Side-chain substitutions at a nanobody interface with ferredoxin

The site on this Actinomycetes ferredoxin mixes acidic and amide side chains with exposed backbone and nonpolar patches. A binder, here a 118-residue nanobody, has to cover the nonpolar surface while offering partners to the polar groups it shields from water. All structures and outcomes come from computational evaluation of modelled interfaces, and none is measured.

Target sequence: MKISVDNDQCAGNGSCFEVDPELFPLDDEGYSEVGQGREVPAGKEDVAQEGVDACPMAALFVEPE

Starting nanobody sequence: EVQLVESGGGLVQPGGSLTLSCAASGFTVSTGKMAWYRQAPGKKRELVAGTNKRGITDRMDSVKGRFTISRDNAKNSVYLQMNSLRAEDTAVYYCAARLTIRDREPYWGQGTLVTVSS

Predicted complex (target, then binder):
């Protein structure tokens, strides 16, 4: 499972970071550092989906398989 | 069938207010992520404000303090309250819905025109 961010949609809300700070790191200004095609460790798929789902601006998404 | 129908657009003077409405059908708004976008002539469609399934909202800095997204689950509708309108807010406003975490491209409404002019 891979996750990505559209930084143009990220408003620095931090809801994803609250779900899992390691999967959804933020920069010093509070914007996402997830990047593109970030690998989700085995066993963290549900947490990844929860974190993607938490963003009110829908800046995060799960890559198509 | 998922459908989104926007209403409430019109002509307003600078400093004025409008409330846009988005009536949803084919799904329950609380099960999706809802958003408002806008597109001015010759420009890219841009995100304005959004809400997640739990009702947490945010908005882009360009409209912060002026625009507020809200949701009414009983009416299956989403709203955009627009205050302190400026000429640069002139655009077609679109309601958008994402129903799954894999939906990168949202479902779109047909749009409603907002014109801010003296």
């Amino acid at each position: 499972m891979k996750i990505s961010v559209d930084n143009d949609q990220c408003a620095g809300n931090g809801s994803c970071f609250e779900v899992d700070p390691e999967l959804f790191p933020l920069d010093d200004e509070g914007y996402s550092e997830v990047g593109q095609g970030r690998e989700v460790p085995a066993g963290k798929e549900d947490v990844a989906q929860e974190g993607v789902d938490a963003c009110p601006m829908a800046a995060l998404f799960v890559e198509p398989e | 069938e998922v459908q989104l129908v926007e209403s409430g657009g019109g002509l307003v003077q600078p400093g004025g207010s409008l409330t846009l409405s988005c009536a949803a059908s084919g799904f329950t708004v609380s099960t999706g992520k809802m958003a408002w976008y806008r597109q001015a002539p010759g420009k890219k469609r841009e995100l304005v404000a959004g809400t997640n399934k739990r009702g947490i909202t945010d908005r882009m800095d360009s409209v912060k303090g002026r625009f507020t997204i809200s949701r009414d689950n009983a009416k299956n509708s989403v709203y955009l309250q627009m205050n302190s309108l400026r000429a640069e807010d002139t655009a077609v406003y679109y309601c958008a819905a994402r129903l799954t975490i894999r939906d990168r491209e949202p479902y779109w409404g047909q749009g409603t025109l907002v014109t801010v002019s003296s």

Numbering is sequential along each chain and follows no antibody scheme. Residues belong to the nanobody unless assigned to the target. Each variant is built on and compared with the working design, the best so far, which at first is the starting sequence.

G50R replaces a CDR2 glycine that grazes target P56 and M57. The variant ranks far worse, and no reliable binding pose emerges. There is probably too little room here for arginine's long, charged side chain.

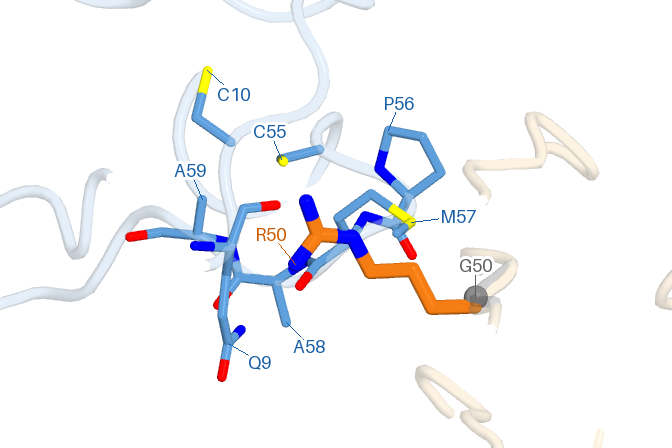
G50R overlaid on the earlier pose near target P56 and M57, with the old residue gray, the new one orange and the target blue. These views use one predicted model apiece and draw its polar contacts as dashes; some don't hold up in repeat predictions, and the text doesn't count them.

T51I/D58Y/R59Y alters three CDR2 positions. T51 forms a backbone hydrogen bond with target P56, D58 hydrogen-bonds to target N13 and rests against target P56 and M57, and R59 brushes target A11 and M57. This combination ranks far worse, without a dependable pose. Exchanging a compact hydrogen-bonding aspartate for a bulky ring is a plausible cause, though it is not isolated.

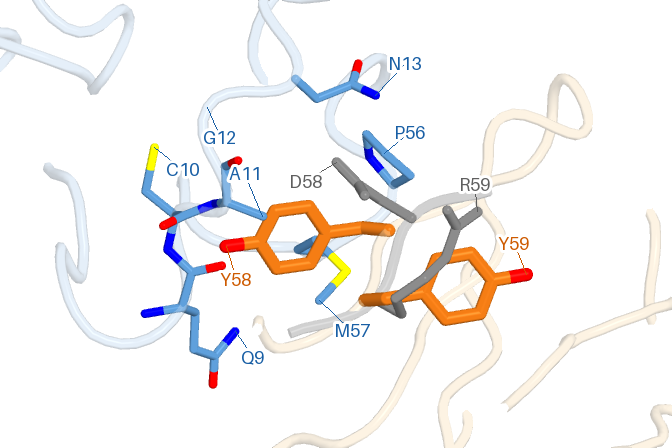
D58Y and R59Y overlaid on the earlier pose near target A11, N13, P56 and M57.

T57A/I101R/R104N reaches into CDR3. T57 lightly touches target N13 and P56, and R104 lies against target F61. I101 sits among target Q49, V52, D53 and V62, pairing its backbone with the last. The result ranks far worse and cannot be placed with confidence. Arginine may be too long and polar for the valine-lined spot around position 101, although the other substitutions could contribute.

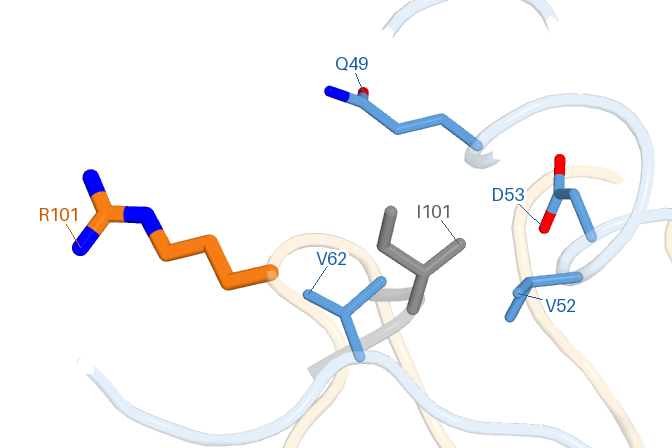
I101R overlaid on the earlier pose among target Q49, V52, D53 and V62.

N52A removes a CDR2 amide that hydrogen-bonds to the backbone of target A54 and contacts target A54 and P56. Alone, it ranks far worse and leaves the pose uncertain. Alanine offers no side-chain hydrogen bond and fills less space, which suggests that asparagine helps seat this loop.

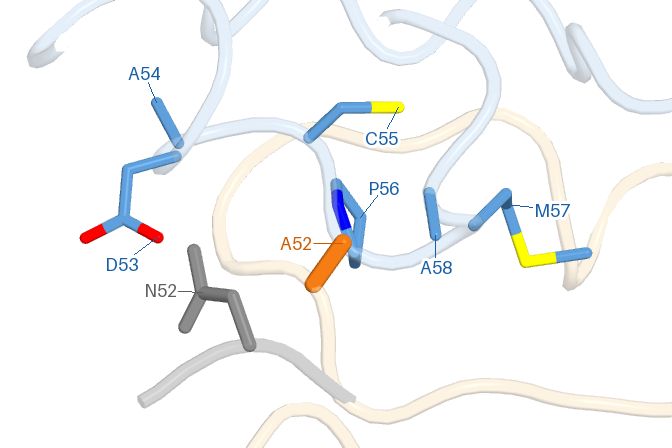
N52A overlaid on the earlier pose beside target A54 and P56.

R102Y changes a CDR3 residue that leans on target V62. It ranks better and becomes the working design. Tyrosine keeps that contact, and R98 gains a hydrogen bond to target Q9, while K33 loses its bonds to the backbone of target D53 and C55 and N52 stops packing against target P56. A rigid ring may cover the valine more effectively than a flexible, charged chain.

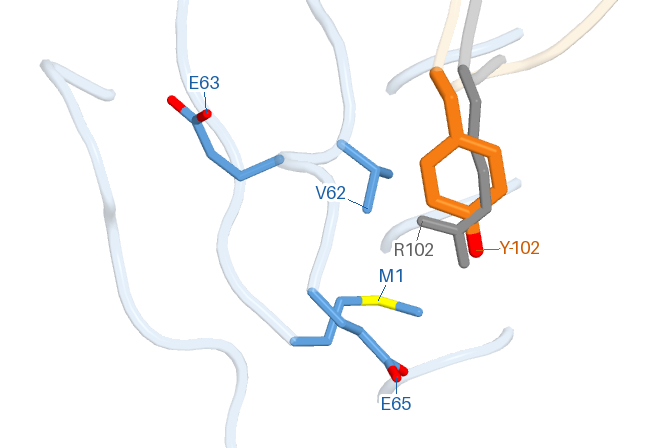
R102Y beside target V62 and E63.

T51I/R59Y/I101V changes the backbone partner of target P56, the residue skimming target A11 and M57, and the side chain nestled against target Q49, V52 and V62. The variant ranks better, and all three substitutions are carried forward. Their contacts persist, N52 regains target P56, and D58 loses its hydrogen bond to target N13. These shifts do not clearly explain the gain. Tolerance of I51 and Y59 does, however, point to D58Y as the likely liability in T51I/D58Y/R59Y.

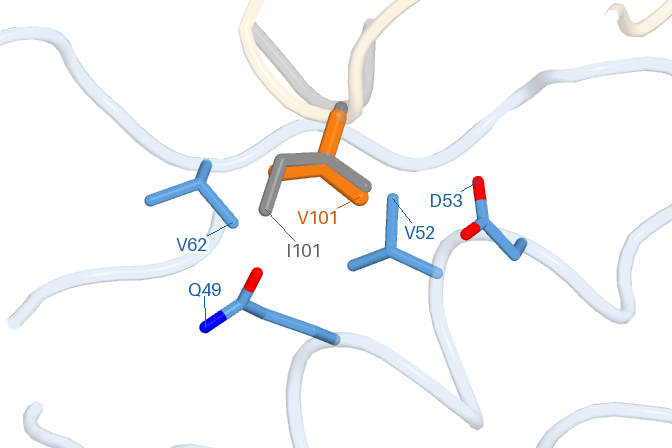
I101V among target Q49, V52, D53 and V62.

I51P/Y59K/Y102N involves the backbone bond from I51 to target P56, the glancing contact of Y59 with target A11 and M57, and the packing of Y102 against target V62. It ranks far worse, with no credible pose. Proline lacks a backbone NH and may distort the chain, while asparagine gives up the aromatic surface; either could be responsible.

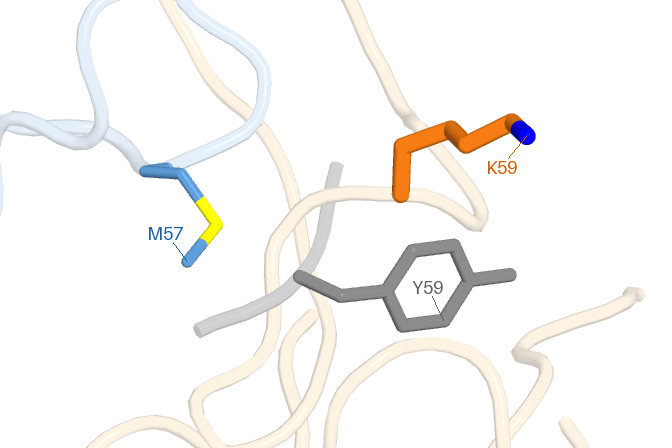
Y59K overlaid on the earlier pose next to target M57.

In T57F/D58N/V101T, the outgoing T57 grazes target N13 and P56, D58 lies against both and target M57, and V101 meets target Q49, V52 and V62. The set ranks far worse, and its placement is unresolved. Asparagine and threonine roughly preserve the shapes they replace, so lost charge at 58 or added polarity at 101 may matter, as may the new bulk at 57.

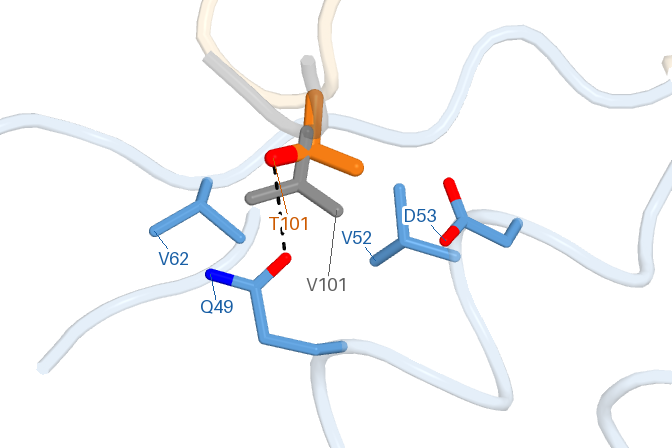
V101T among target Q49, V52, D53 and V62.

D103L replaces a CDR3 aspartate that has no consistent contact with the target. The variant ranks far worse. Leucine reaches target F61 and K33 regains its bond to the backbone of target C55, but a salt bridge from K33 to target D53 disappears, as do the contacts of R98 with target Q9 and A58. The aspartate may support a loop shape on which those interactions depend.

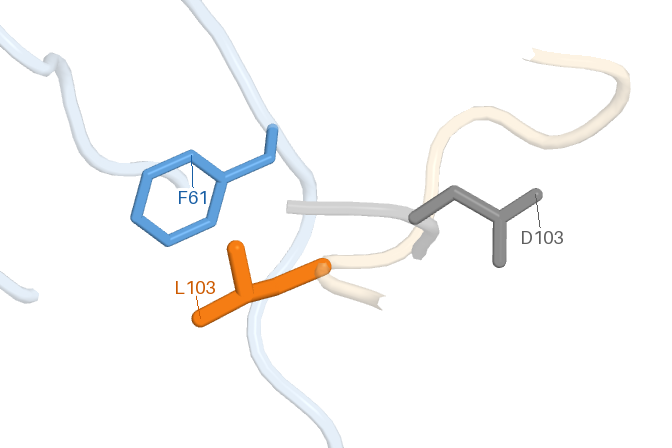
D103L beside target F61.

D58Y/V101L/R104I enlarges D58, which contacts target N13, P56 and M57, and V101, which contacts target Q49, V52 and V62. It also removes an arginine that now forms a salt bridge with target D6 while lying against target F61. The variant ranks far worse and yields no trustworthy pose. Crowding and the loss of a charge pair are both reasonable explanations.

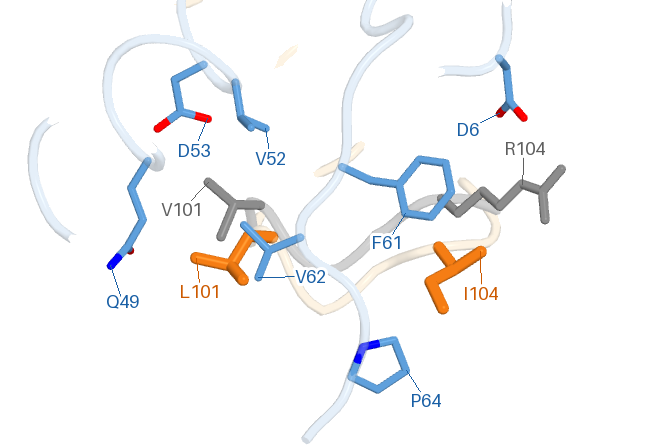
V101L and R104I overlaid on the earlier pose near target D6, V52, F61 and V62.

Y102I exchanges the ring against target V62 for a branched aliphatic group. This single substitution ranks far worse. Isoleucine still touches the valine, but the salt bridges from K33 to target D53 and from R104 to target D6 are lost. Hydrophobicity alone seems insufficient, and branching near the backbone may shift how CDR3 sits.

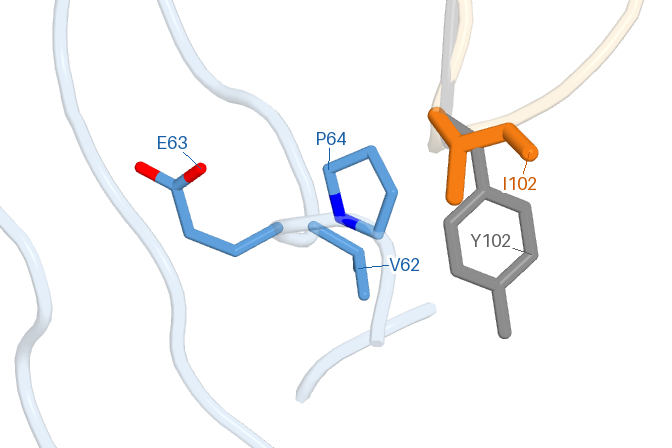
Y102I beside target V62, E63 and P64.

D58I/Y59W/V101I replaces the aspartate against target N13, P56 and M57, the tyrosine brushing target A11 and M57, and the valine against target Q49, V52 and V62. Together they rank far worse, with no settled pose. Earlier working designs accommodate I101, so suspicion falls on the missing carboxylate at 58 or the larger ring at 59.

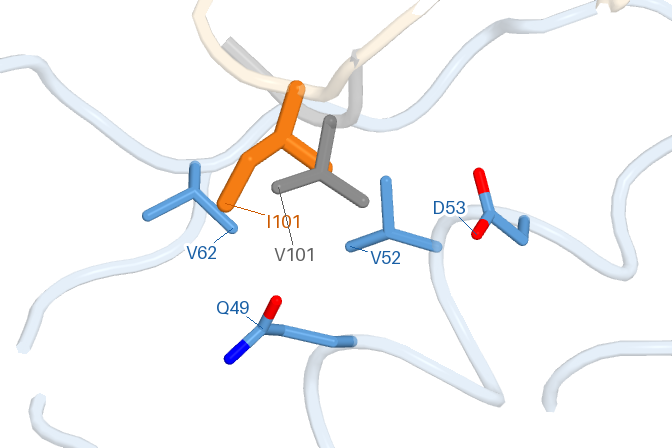
V101I overlaid on the earlier pose among target Q49, V52, D53 and V62.

M34G/N52L/I56L spans CDR1 and CDR2. M34 skims target P56, I56 skims target S15 and P56, and N52 contacts target A54 and P56 while bonding to the former's backbone. The variant ranks far worse and lacks a reliable pose. Leucine, like alanine, cannot supply the amide hydrogen bond at 52, and glycine at 34 may also loosen the nanobody's core.

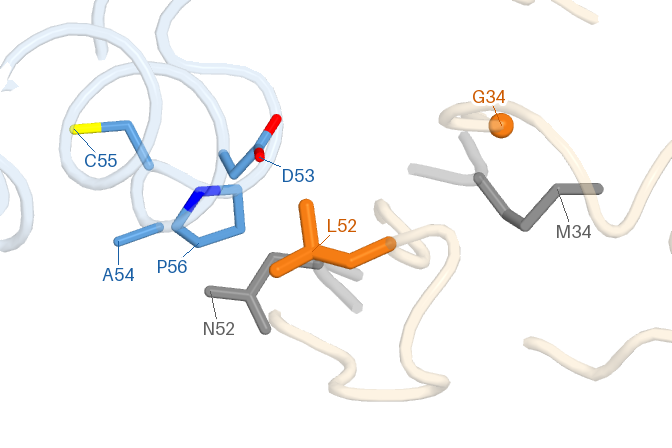
N52L and M34G near target A54 and P56.

D58Y/R98G/Y102S changes the aspartate facing target N13, P56 and M57, the CDR3 arginine that bonds to target Q9 and touches target A58, and the tyrosine over target V62. It ranks far worse, with the binding geometry left uncertain. Two contacting side chains are cut back while a third grows bulkier, and any of these changes could account for the result.

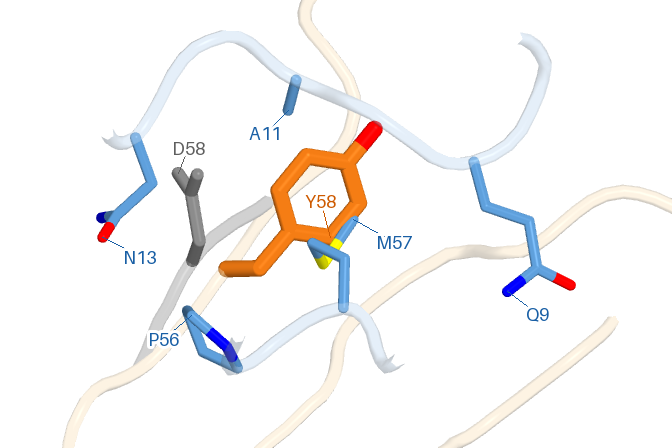
D58Y overlaid on the earlier pose near target N13, P56 and M57.

I56V/T57S/Y59T shortens three CDR2 residues with only glancing contacts: I56 with target S15 and P56, T57 with target N13 and P56, and Y59 with target A11 and M57. The combination ranks better and becomes the working design. The light contacts remain, D58 recovers its hydrogen bond to target N13, and N52 gives up its packing against target P56. Smaller neighbours may let D58 settle more favourably, but no single substitution can be credited.

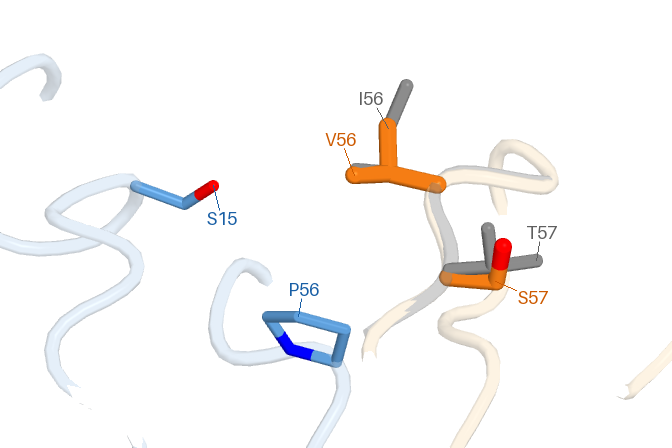
I56V and T57S near target S15 and P56.

S57A/V101S/R104K alters the serine grazing target N13 and P56, the valine among target Q49, V52 and V62, and the arginine engaging target D6 and F61. This variant ranks far worse. S101 keeps its backbone pairing and adds a hydrogen bond to target D53, but no longer packs against target V62. K104 retains only target F61, and A57 only target P56. K33 also loses its bond to the backbone of target V52, and K53 its packing against target D53. The new polar bond apparently cannot repay the lost packing and salt bridge.

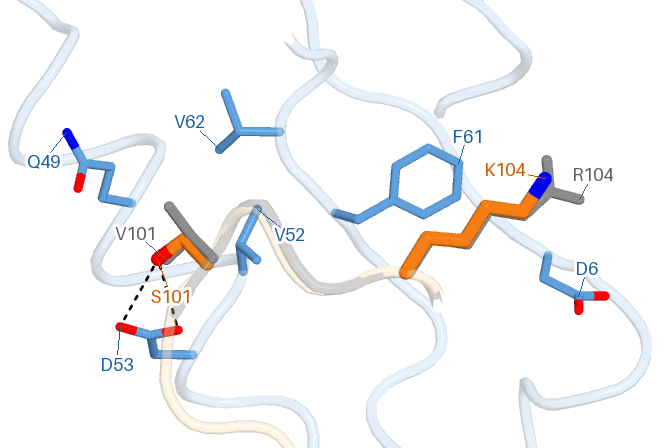
V101S and R104K with target D6, V52, D53, F61 and V62.

V56M/T59L/Y102F lengthens two residues that skim the target, V56 at target S15 and P56 and T59 at target A11 and M57, and removes the hydroxyl from the ring over target V62. It ranks worse. F102 and L59 keep their predecessors' contacts, while M56 loses target S15 and N52 stops packing against target A54. The cost could lie in a slight displacement of CDR2 or in the missing hydroxyl.

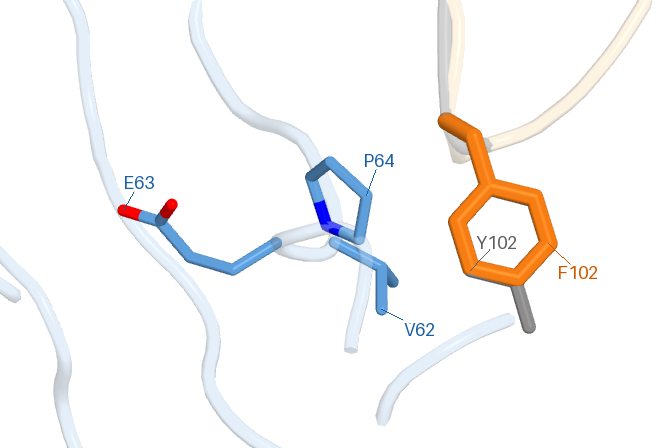
Y102F beside target V62, E63 and P64.

I51V/Y102H/R104K replaces the backbone partner of target P56, the ring against target V62 and the arginine spanning target D6 and F61. The result ranks worse than the working design. V51 preserves the backbone bond, and H102 both touches target V62 and hydrogen-bonds to its backbone. K104 again contacts target F61 without the salt bridge, suggesting that lysine lacks the necessary reach or geometry, although its effect is not isolated.

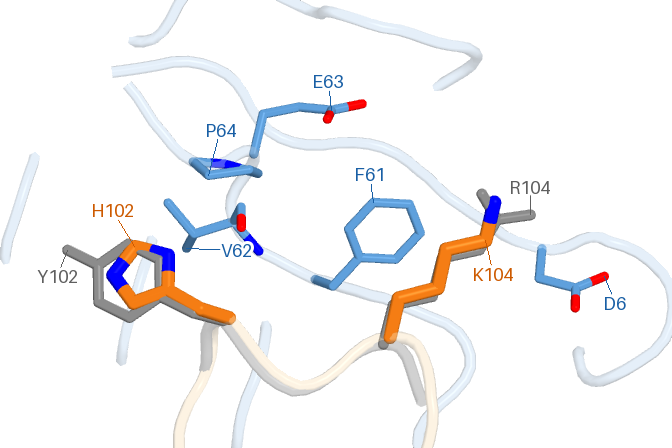
Y102H and R104K with target D6, F61 and V62.

The best design overall carries T51I/I56V/T57S/R59T/I101V/R102Y relative to the start. It ranks far better than the starting nanobody, and its interface is predicted with confidence.

Final nanobody sequence: EVQLVESGGGLVQPGGSLTLSCAASGFTVSTGKMAWYRQAPGKKRELVAGINKRGVSDTMDSVKGRFTISRDNAKNSVYLQMNSLRAEDTAVYYCAARLTVYDREPYWGQGTLVTVSS

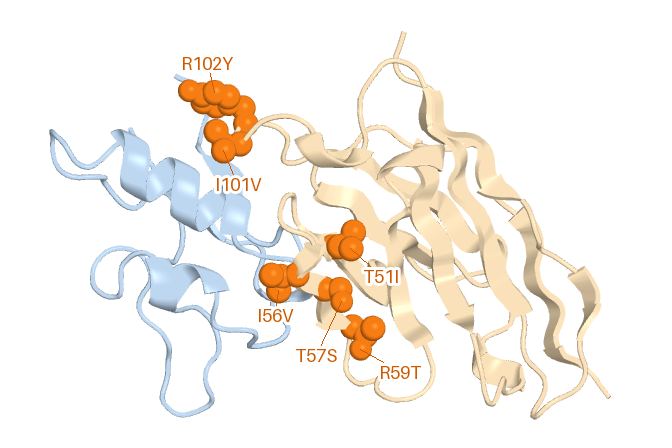
The whole final complex, with the target pale blue, the nanobody pale orange and the side chains that differ from the start as orange spheres.

The predictions favor a binder that surrounds target P56 and M57 closely. In CDR2, this means glycine at 50, a backbone at 51 free to pair with target P56, asparagine at 52 for the backbone of target A54, and aspartate at 58 for target N13. Every variant replacing D58 loses a reliable pose, though each carries other substitutions too. Small residues at 56, 57 and 59 are favored as a group. Framework L47 and M60 cover target M57, Y37 joins R98 in bonding to target Q9, and K33 and K53 pair with target D53, although none of these residues is varied alone.

In CDR3, predicted binding is best with a compact nonpolar residue at 101 between target V52 and V62, tyrosine at 102 over target V62, aspartate retained at 103, and arginine at 104 for target D6 and F61. The predictions argue against bulk at 50 or 58, proline at 51, loss of the amide at 52, polar or charged residues at 101, and loss of the ring at 102. They also disfavor changes that add a local contact at the expense of an existing salt bridge.